# Designing a minibinder for an Erwinia copper-binding protein

The target is a four-helix bundle copper-binding protein from Erwinia.

Target sequence: MSEMNQLCINACLSCLAACERCATACLQEPNLEHLRDCIRLDRQCAVLCGMTAQLLAMDSDYAPQICKLCADACEKCGKTCSQHDHDHCQICATACFDCAESCRGIAMRLP

Starting binder: GELTPEERAIIASQRIGQINPRLKVAIRRRAEDGDDNTDEIAALIEEAGLTPEDVELLRILFAYLAERYPAFTSDEMDEVLAEALRVARERRAA

Every structure and binding outcome here is a computer prediction rather than a measurement.

## 1. p.Arg28Tyr

With p.Arg28Tyr, in the binder's second helix, predicted binding is essentially unchanged, and Arg28 stays. The arginine forms salt bridges with target Glu75 and Glu101 and rests against Phe97, but also sits near the target's like-charged Arg104. Tyrosine retains only the Phe97 contact. Relief from repulsion, along with new hydrogen bonds from the binder's first helix, may offset the lost bridges.

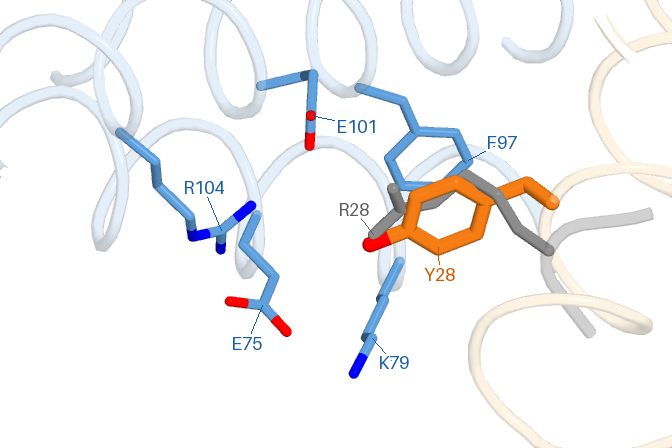
The p.Arg28Tyr swap, old side chain gray and new one orange, with target Glu75, Lys79, Phe97, Glu101 and Arg104 in blue. Throughout, dashed lines are the polar contacts of just the one model drawn; only those that persist from model to model count as bonds in the text.

## 2. p.Ile10Leu

The first-helix swap p.Ile10Leu improves predicted binding, giving a new best design so far. Isoleucine touches target Met4 and Glu101, whereas leucine lies against Leu7, Asp98 and Ser102. Binder Glu7 and Ser13 gain hydrogen bonds, though binder Lys24 and Arg28 lose their salt bridges to target Glu101. Leucine branches farther from the backbone, which may suit both the helix and this surface.

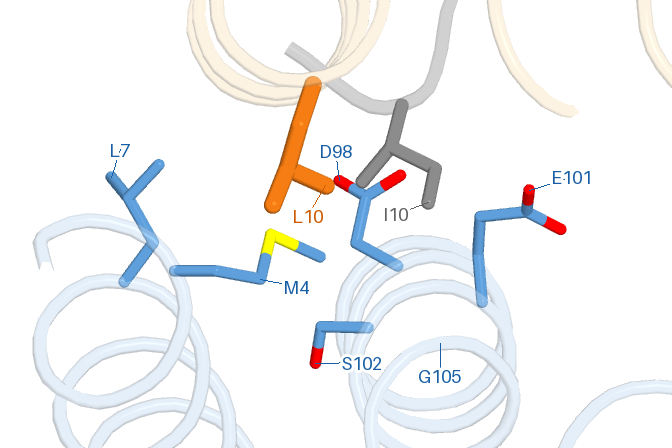
The p.Ile10Leu swap beside target Met4, Leu7, Asp98, Glu101 and Ser102.

## 3. p.Leu61Tyr

With p.Leu61Tyr, in the fourth helix, predicted affinity rises sharply, and the swap is carried forward. Leucine has no consistent target contact, but the longer tyrosine reaches target Glu101, lying against it and donating a hydrogen bond. Binder Ser13 and Arg28 also reconnect with that glutamate, and binder Glu32 pairs with target Lys79. Tyrosine's hydroxyl plausibly helps organize a polar network around the carboxylate.

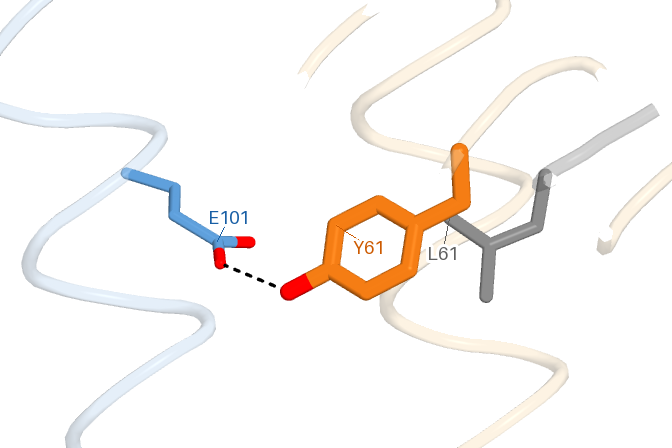
The p.Leu61Tyr swap with target Glu101.

## 4. p.Arg22Gln

In the second helix, p.Arg22Gln greatly reduces predicted binding and is dropped. Both side chains touch target Gln90, but only arginine makes salt bridges with the target's Asp85 and Asp87. This acidic patch appears to need a positive charge, which glutamine cannot supply.

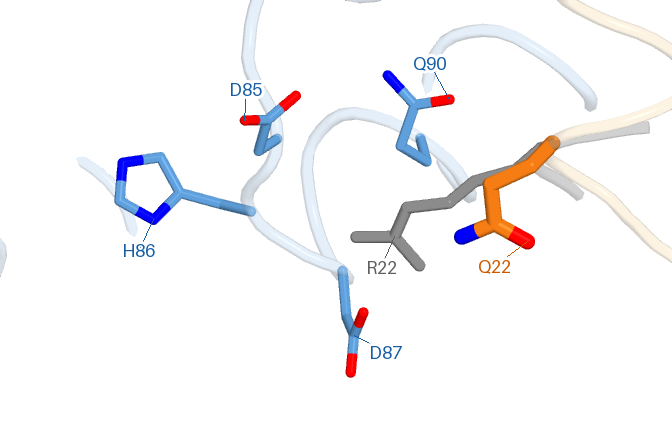
The p.Arg22Gln swap near target Asp85, His86, Asp87 and Gln90.

## 5. p.Ser13Lys

After p.Ser13Lys, in the first helix, predicted affinity falls steeply, so serine remains. Serine hydrogen-bonds to target Asp98 and Glu101, and lysine forms salt bridges with the same pair. However, the binder shifts, and despite some new contacts, its Glu6 and Glu7 lose interactions with target Glu3 and Met4. The charge is complementary, but lysine is probably too long for the original fit.

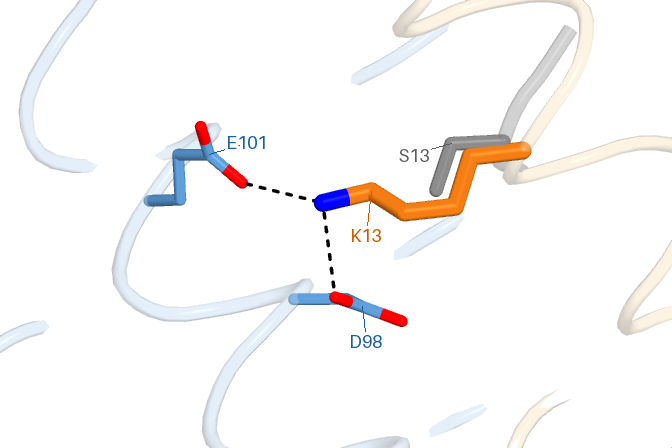
The p.Ser13Lys swap with target Asp98 and Glu101, the old binder superimposed on the new pose.

## 6. p.Val25Thr

The second-helix swap p.Val25Thr leaves predicted binding much reduced and is discarded. Valine nestles against target Ser82. The threonine variant cannot be placed reliably on the target, so there are no new contacts to compare. Since the two side chains are similar in shape, the cost may come from burying a hydroxyl in place of a methyl group.

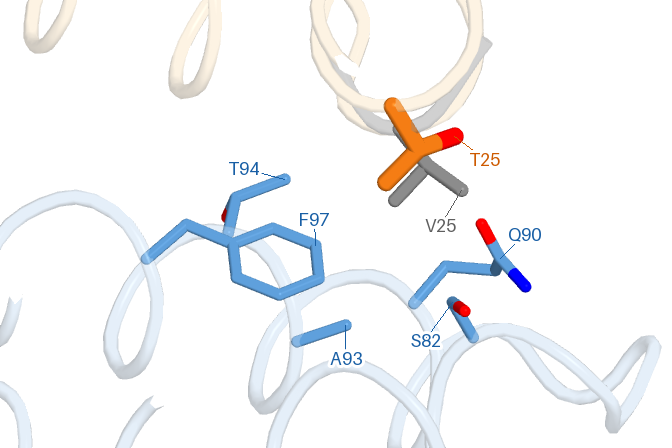
The p.Val25Thr swap among target Ser82, Gln90, Ala93, Thr94 and Phe97.

## 7. p.Tyr61Ser

With p.Tyr61Ser, predicted affinity falls far below that of the best design so far, which keeps its tyrosine. Serine appears too short to reach target Glu101, losing both the hydrogen bond and the packing. Binder Ser13 and Tyr64 also let go of that glutamate. A hydroxyl seems useful here only on a side chain that can deliver it.

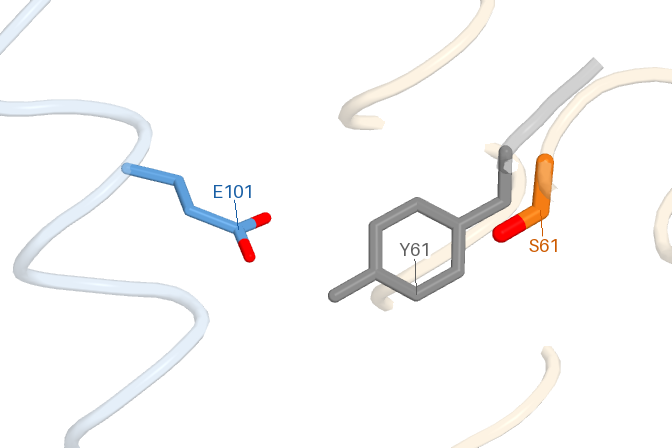
The p.Tyr61Ser swap with target Glu101.

## 8. p.Gln14His

The p.Gln14His swap, in the first helix, reduces predicted binding and is not kept. Glutamine and histidine both lean on target Asp98, so the contacts do not explain the difference.

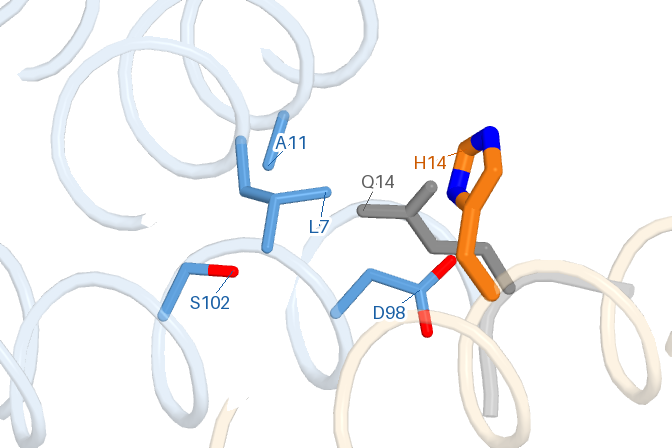
The p.Gln14His swap near target Leu7, Ala11, Asp98 and Ser102.

## 9. p.Leu10His

For p.Leu10His, predicted binding is strongly reduced, and leucine stays. In the best design so far, binder Leu10 fits against target Met4, Glu101 and Ser102, while histidine only grazes the target's Leu7 and Ser102. Binder Glu6 and Tyr64 lose packing too. A flat, polar ring probably fills this space less well than a branched hydrocarbon.

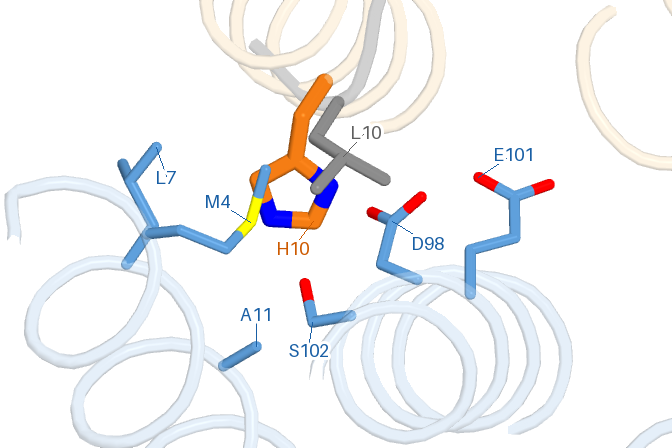
The p.Leu10His swap with target Met4, Leu7, Glu101 and Ser102.

## 10. p.Glu7Asp

With p.Glu7Asp, early in the first helix, predicted affinity falls substantially, and the swap is set aside. Glutamate lies along target Glu3 and Leu7 and hydrogen-bonds to the backbone of target Met4, whereas aspartate merely rests against that methionine. Binder Glu6, Ile11 and Ser13 lose contacts, while its Gln14 and Pro21 gain some. As the charge is the same, shorter reach is the likely problem.

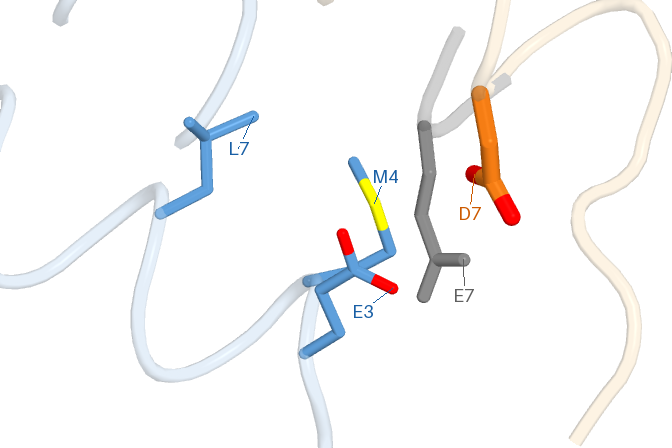
The p.Glu7Asp swap beside target Glu3, Met4 and Leu7.

## 11. p.Arg22Asn

The p.Arg22Asn variant shows a large fall in predicted affinity, so arginine is retained. No dependable bound arrangement emerges for this variant. Short, neutral asparagine cannot reproduce the salt bridges to target Asp85 and Asp87, which, as with glutamine, suggests that charge matters here.

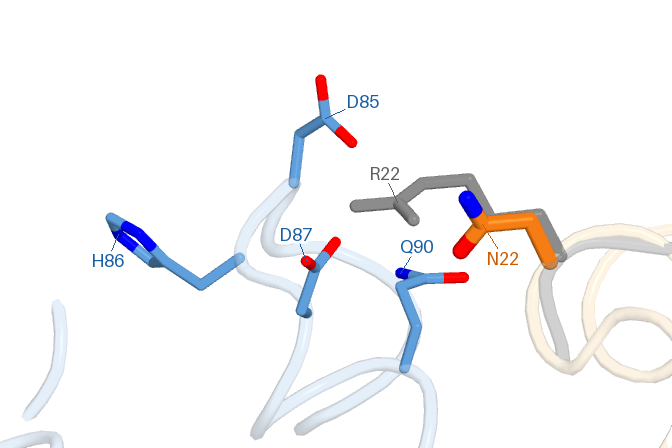
The p.Arg22Asn variant overlaid on the earlier design's pose, with target Asp85, His86, Asp87 and Gln90.

## 12. p.Glu7Tyr

After p.Glu7Tyr, predicted binding is about the same, and glutamate stays. Tyrosine gives up the backbone hydrogen bond but spreads across target Glu3, Met4 and Leu7, while binder Leu10 gains contact with target Leu7. Broader packing may compensate, and a negative charge seems unnecessary at this position.

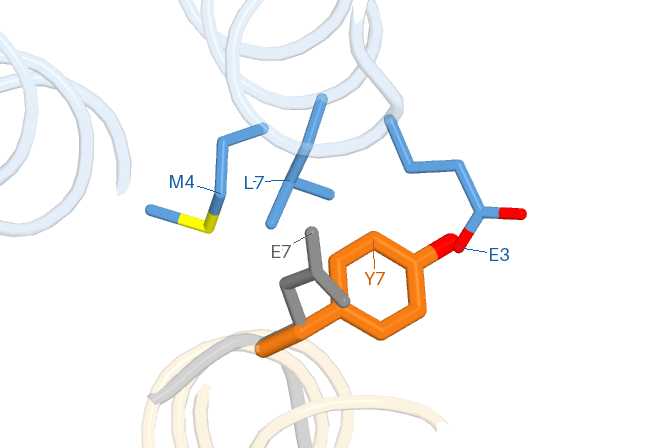
The p.Glu7Tyr swap beside target Glu3, Met4 and Leu7.

## 13. p.Arg92Lys

With p.Arg92Lys, in the fifth helix, predicted affinity rises, and this variant becomes the best design so far. Neither side chain has a lasting contact with the target, and the only interface change is that binder Arg68 stops touching target Arg104. The contacts offer no clear explanation for the gain.

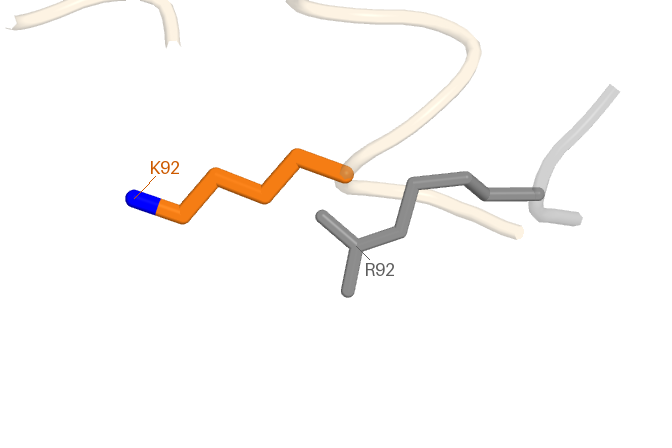
The p.Arg92Lys swap, the old binder superimposed on the new pose, with no target residue close enough to draw.

## 14. p.Glu7Arg

The p.Glu7Arg swap reduces predicted binding and is left behind. Arginine covers target Glu3, Met4 and Leu7 and forms a salt bridge with Glu3. However, the hydrogen bond to the target's Met4 backbone disappears, and binder Leu3 loses contact with target Glu3. The new charge pair apparently does not make up for those losses.

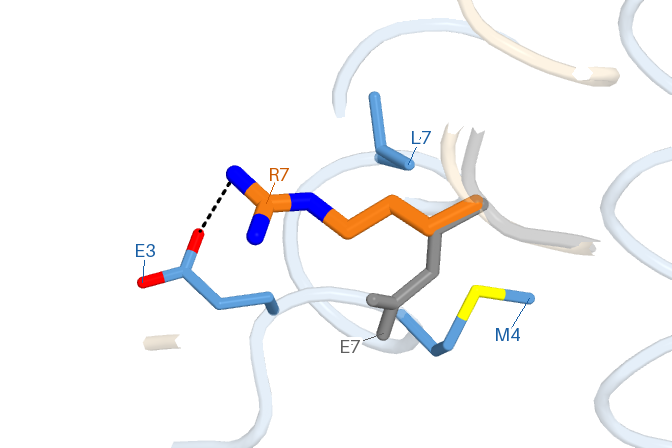
The p.Glu7Arg swap beside target Glu3, Met4 and Leu7.

## 15. p.Gln18Arg

For p.Gln18Arg, in the first helix, predicted affinity holds roughly level, and glutamine remains. Neither residue engages the target consistently, which may be why the added charge makes little difference.

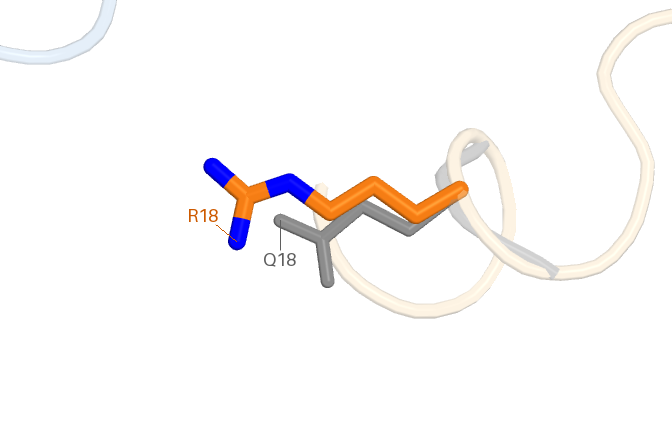
The p.Gln18Arg swap, with no target residue close enough to draw.

## 16. p.Leu10Phe

With p.Leu10Phe, predicted binding is greatly reduced, so leucine is kept. Phenylalanine meets the same target residues, Met4, Glu101 and Ser102. Yet binder Glu6 loses its packing against target Met4, as does binder Tyr61 against target Glu101. The larger ring may prop its neighbors away from the surface.

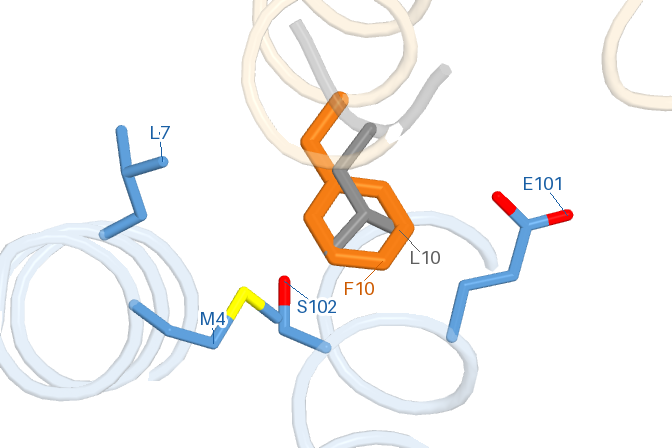
The p.Leu10Phe swap with target Met4, Leu7, Glu101 and Ser102.

## 17. p.Tyr61Pro

The p.Tyr61Pro swap brings a steep fall in predicted affinity and is rejected. Where this variant would sit on the target is uncertain. Proline cannot supply tyrosine's hydrogen bond to target Glu101, and it may also distort the binder's fourth helix.

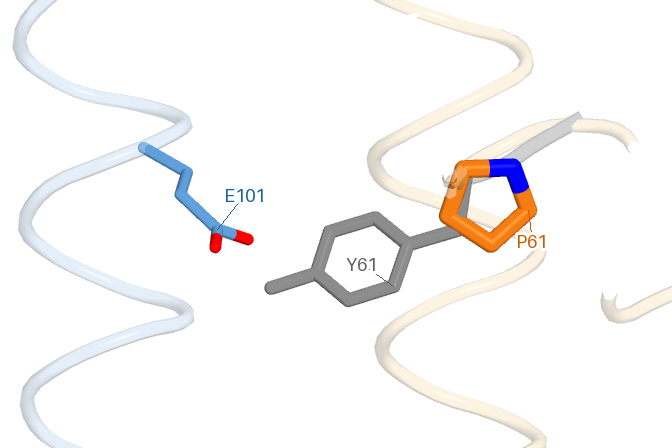
The p.Tyr61Pro variant overlaid on the earlier design's pose, with target Glu101.

## 18. p.Tyr61Ser

When p.Tyr61Ser is repeated, now alongside binder Lys92, predicted binding is again much reduced, and tyrosine stays. Serine once more fails to engage target Glu101, and this time binder Ser13 loses its hydrogen bond to target Asp98. The repeat supports the idea that reach matters at position 61.

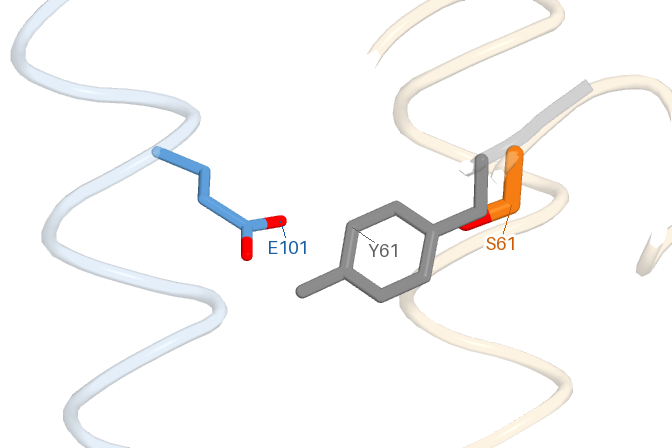
The p.Tyr61Ser swap with target Glu101.

## What the predictions favor

The best design overall carries p.Ile10Leu + p.Leu61Tyr + p.Arg92Lys. Its predicted binding is greatly improved over the start, and its interface is modelled with confidence.

Final binder: GELTPEERALIASQRIGQINPRLKVAIRRRAEDGDDNTDEIAALIEEAGLTPEDVELLRIYFAYLAERYPAFTSDEMDEVLAEALRVARERKAA

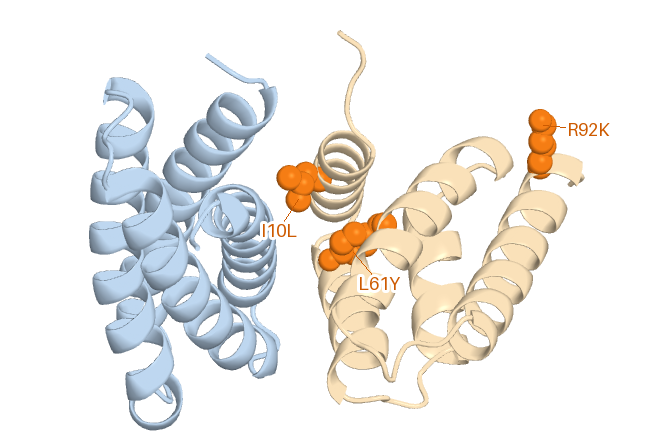
The final complex, target pale blue and binder pale orange, with side chains that differ from the start shown as orange spheres.

The predictions favor a binder that meets this target's acidic residues with partners of suitable length. Around target Asp98 and Glu101, that means a small hydrogen-bond donor at binder position 13 and a far-reaching tyrosine at 61, alongside salt bridges from binder Lys24 and Arg28, though tyrosine is tolerated at 28. Target Asp85 and Asp87 call for a long, positive side chain, as binder Arg22 provides.

Elsewhere on the binder, the predictions prefer leucine at 10, nonpolar valine at 25 and glutamine over histidine at 14. Position 7 does best with glutamate or tyrosine lying along target Glu3, Met4 and Leu7. Lysine at 92 helps for reasons that remain unclear.

The swaps to avoid are those that shorten position 7 or 61, make 7 positive, neutralize 22, add bulk at 10 or 13, or put polar groups at 10 or 25. On this target, a new salt bridge does not guarantee better predicted binding if the surrounding fit suffers.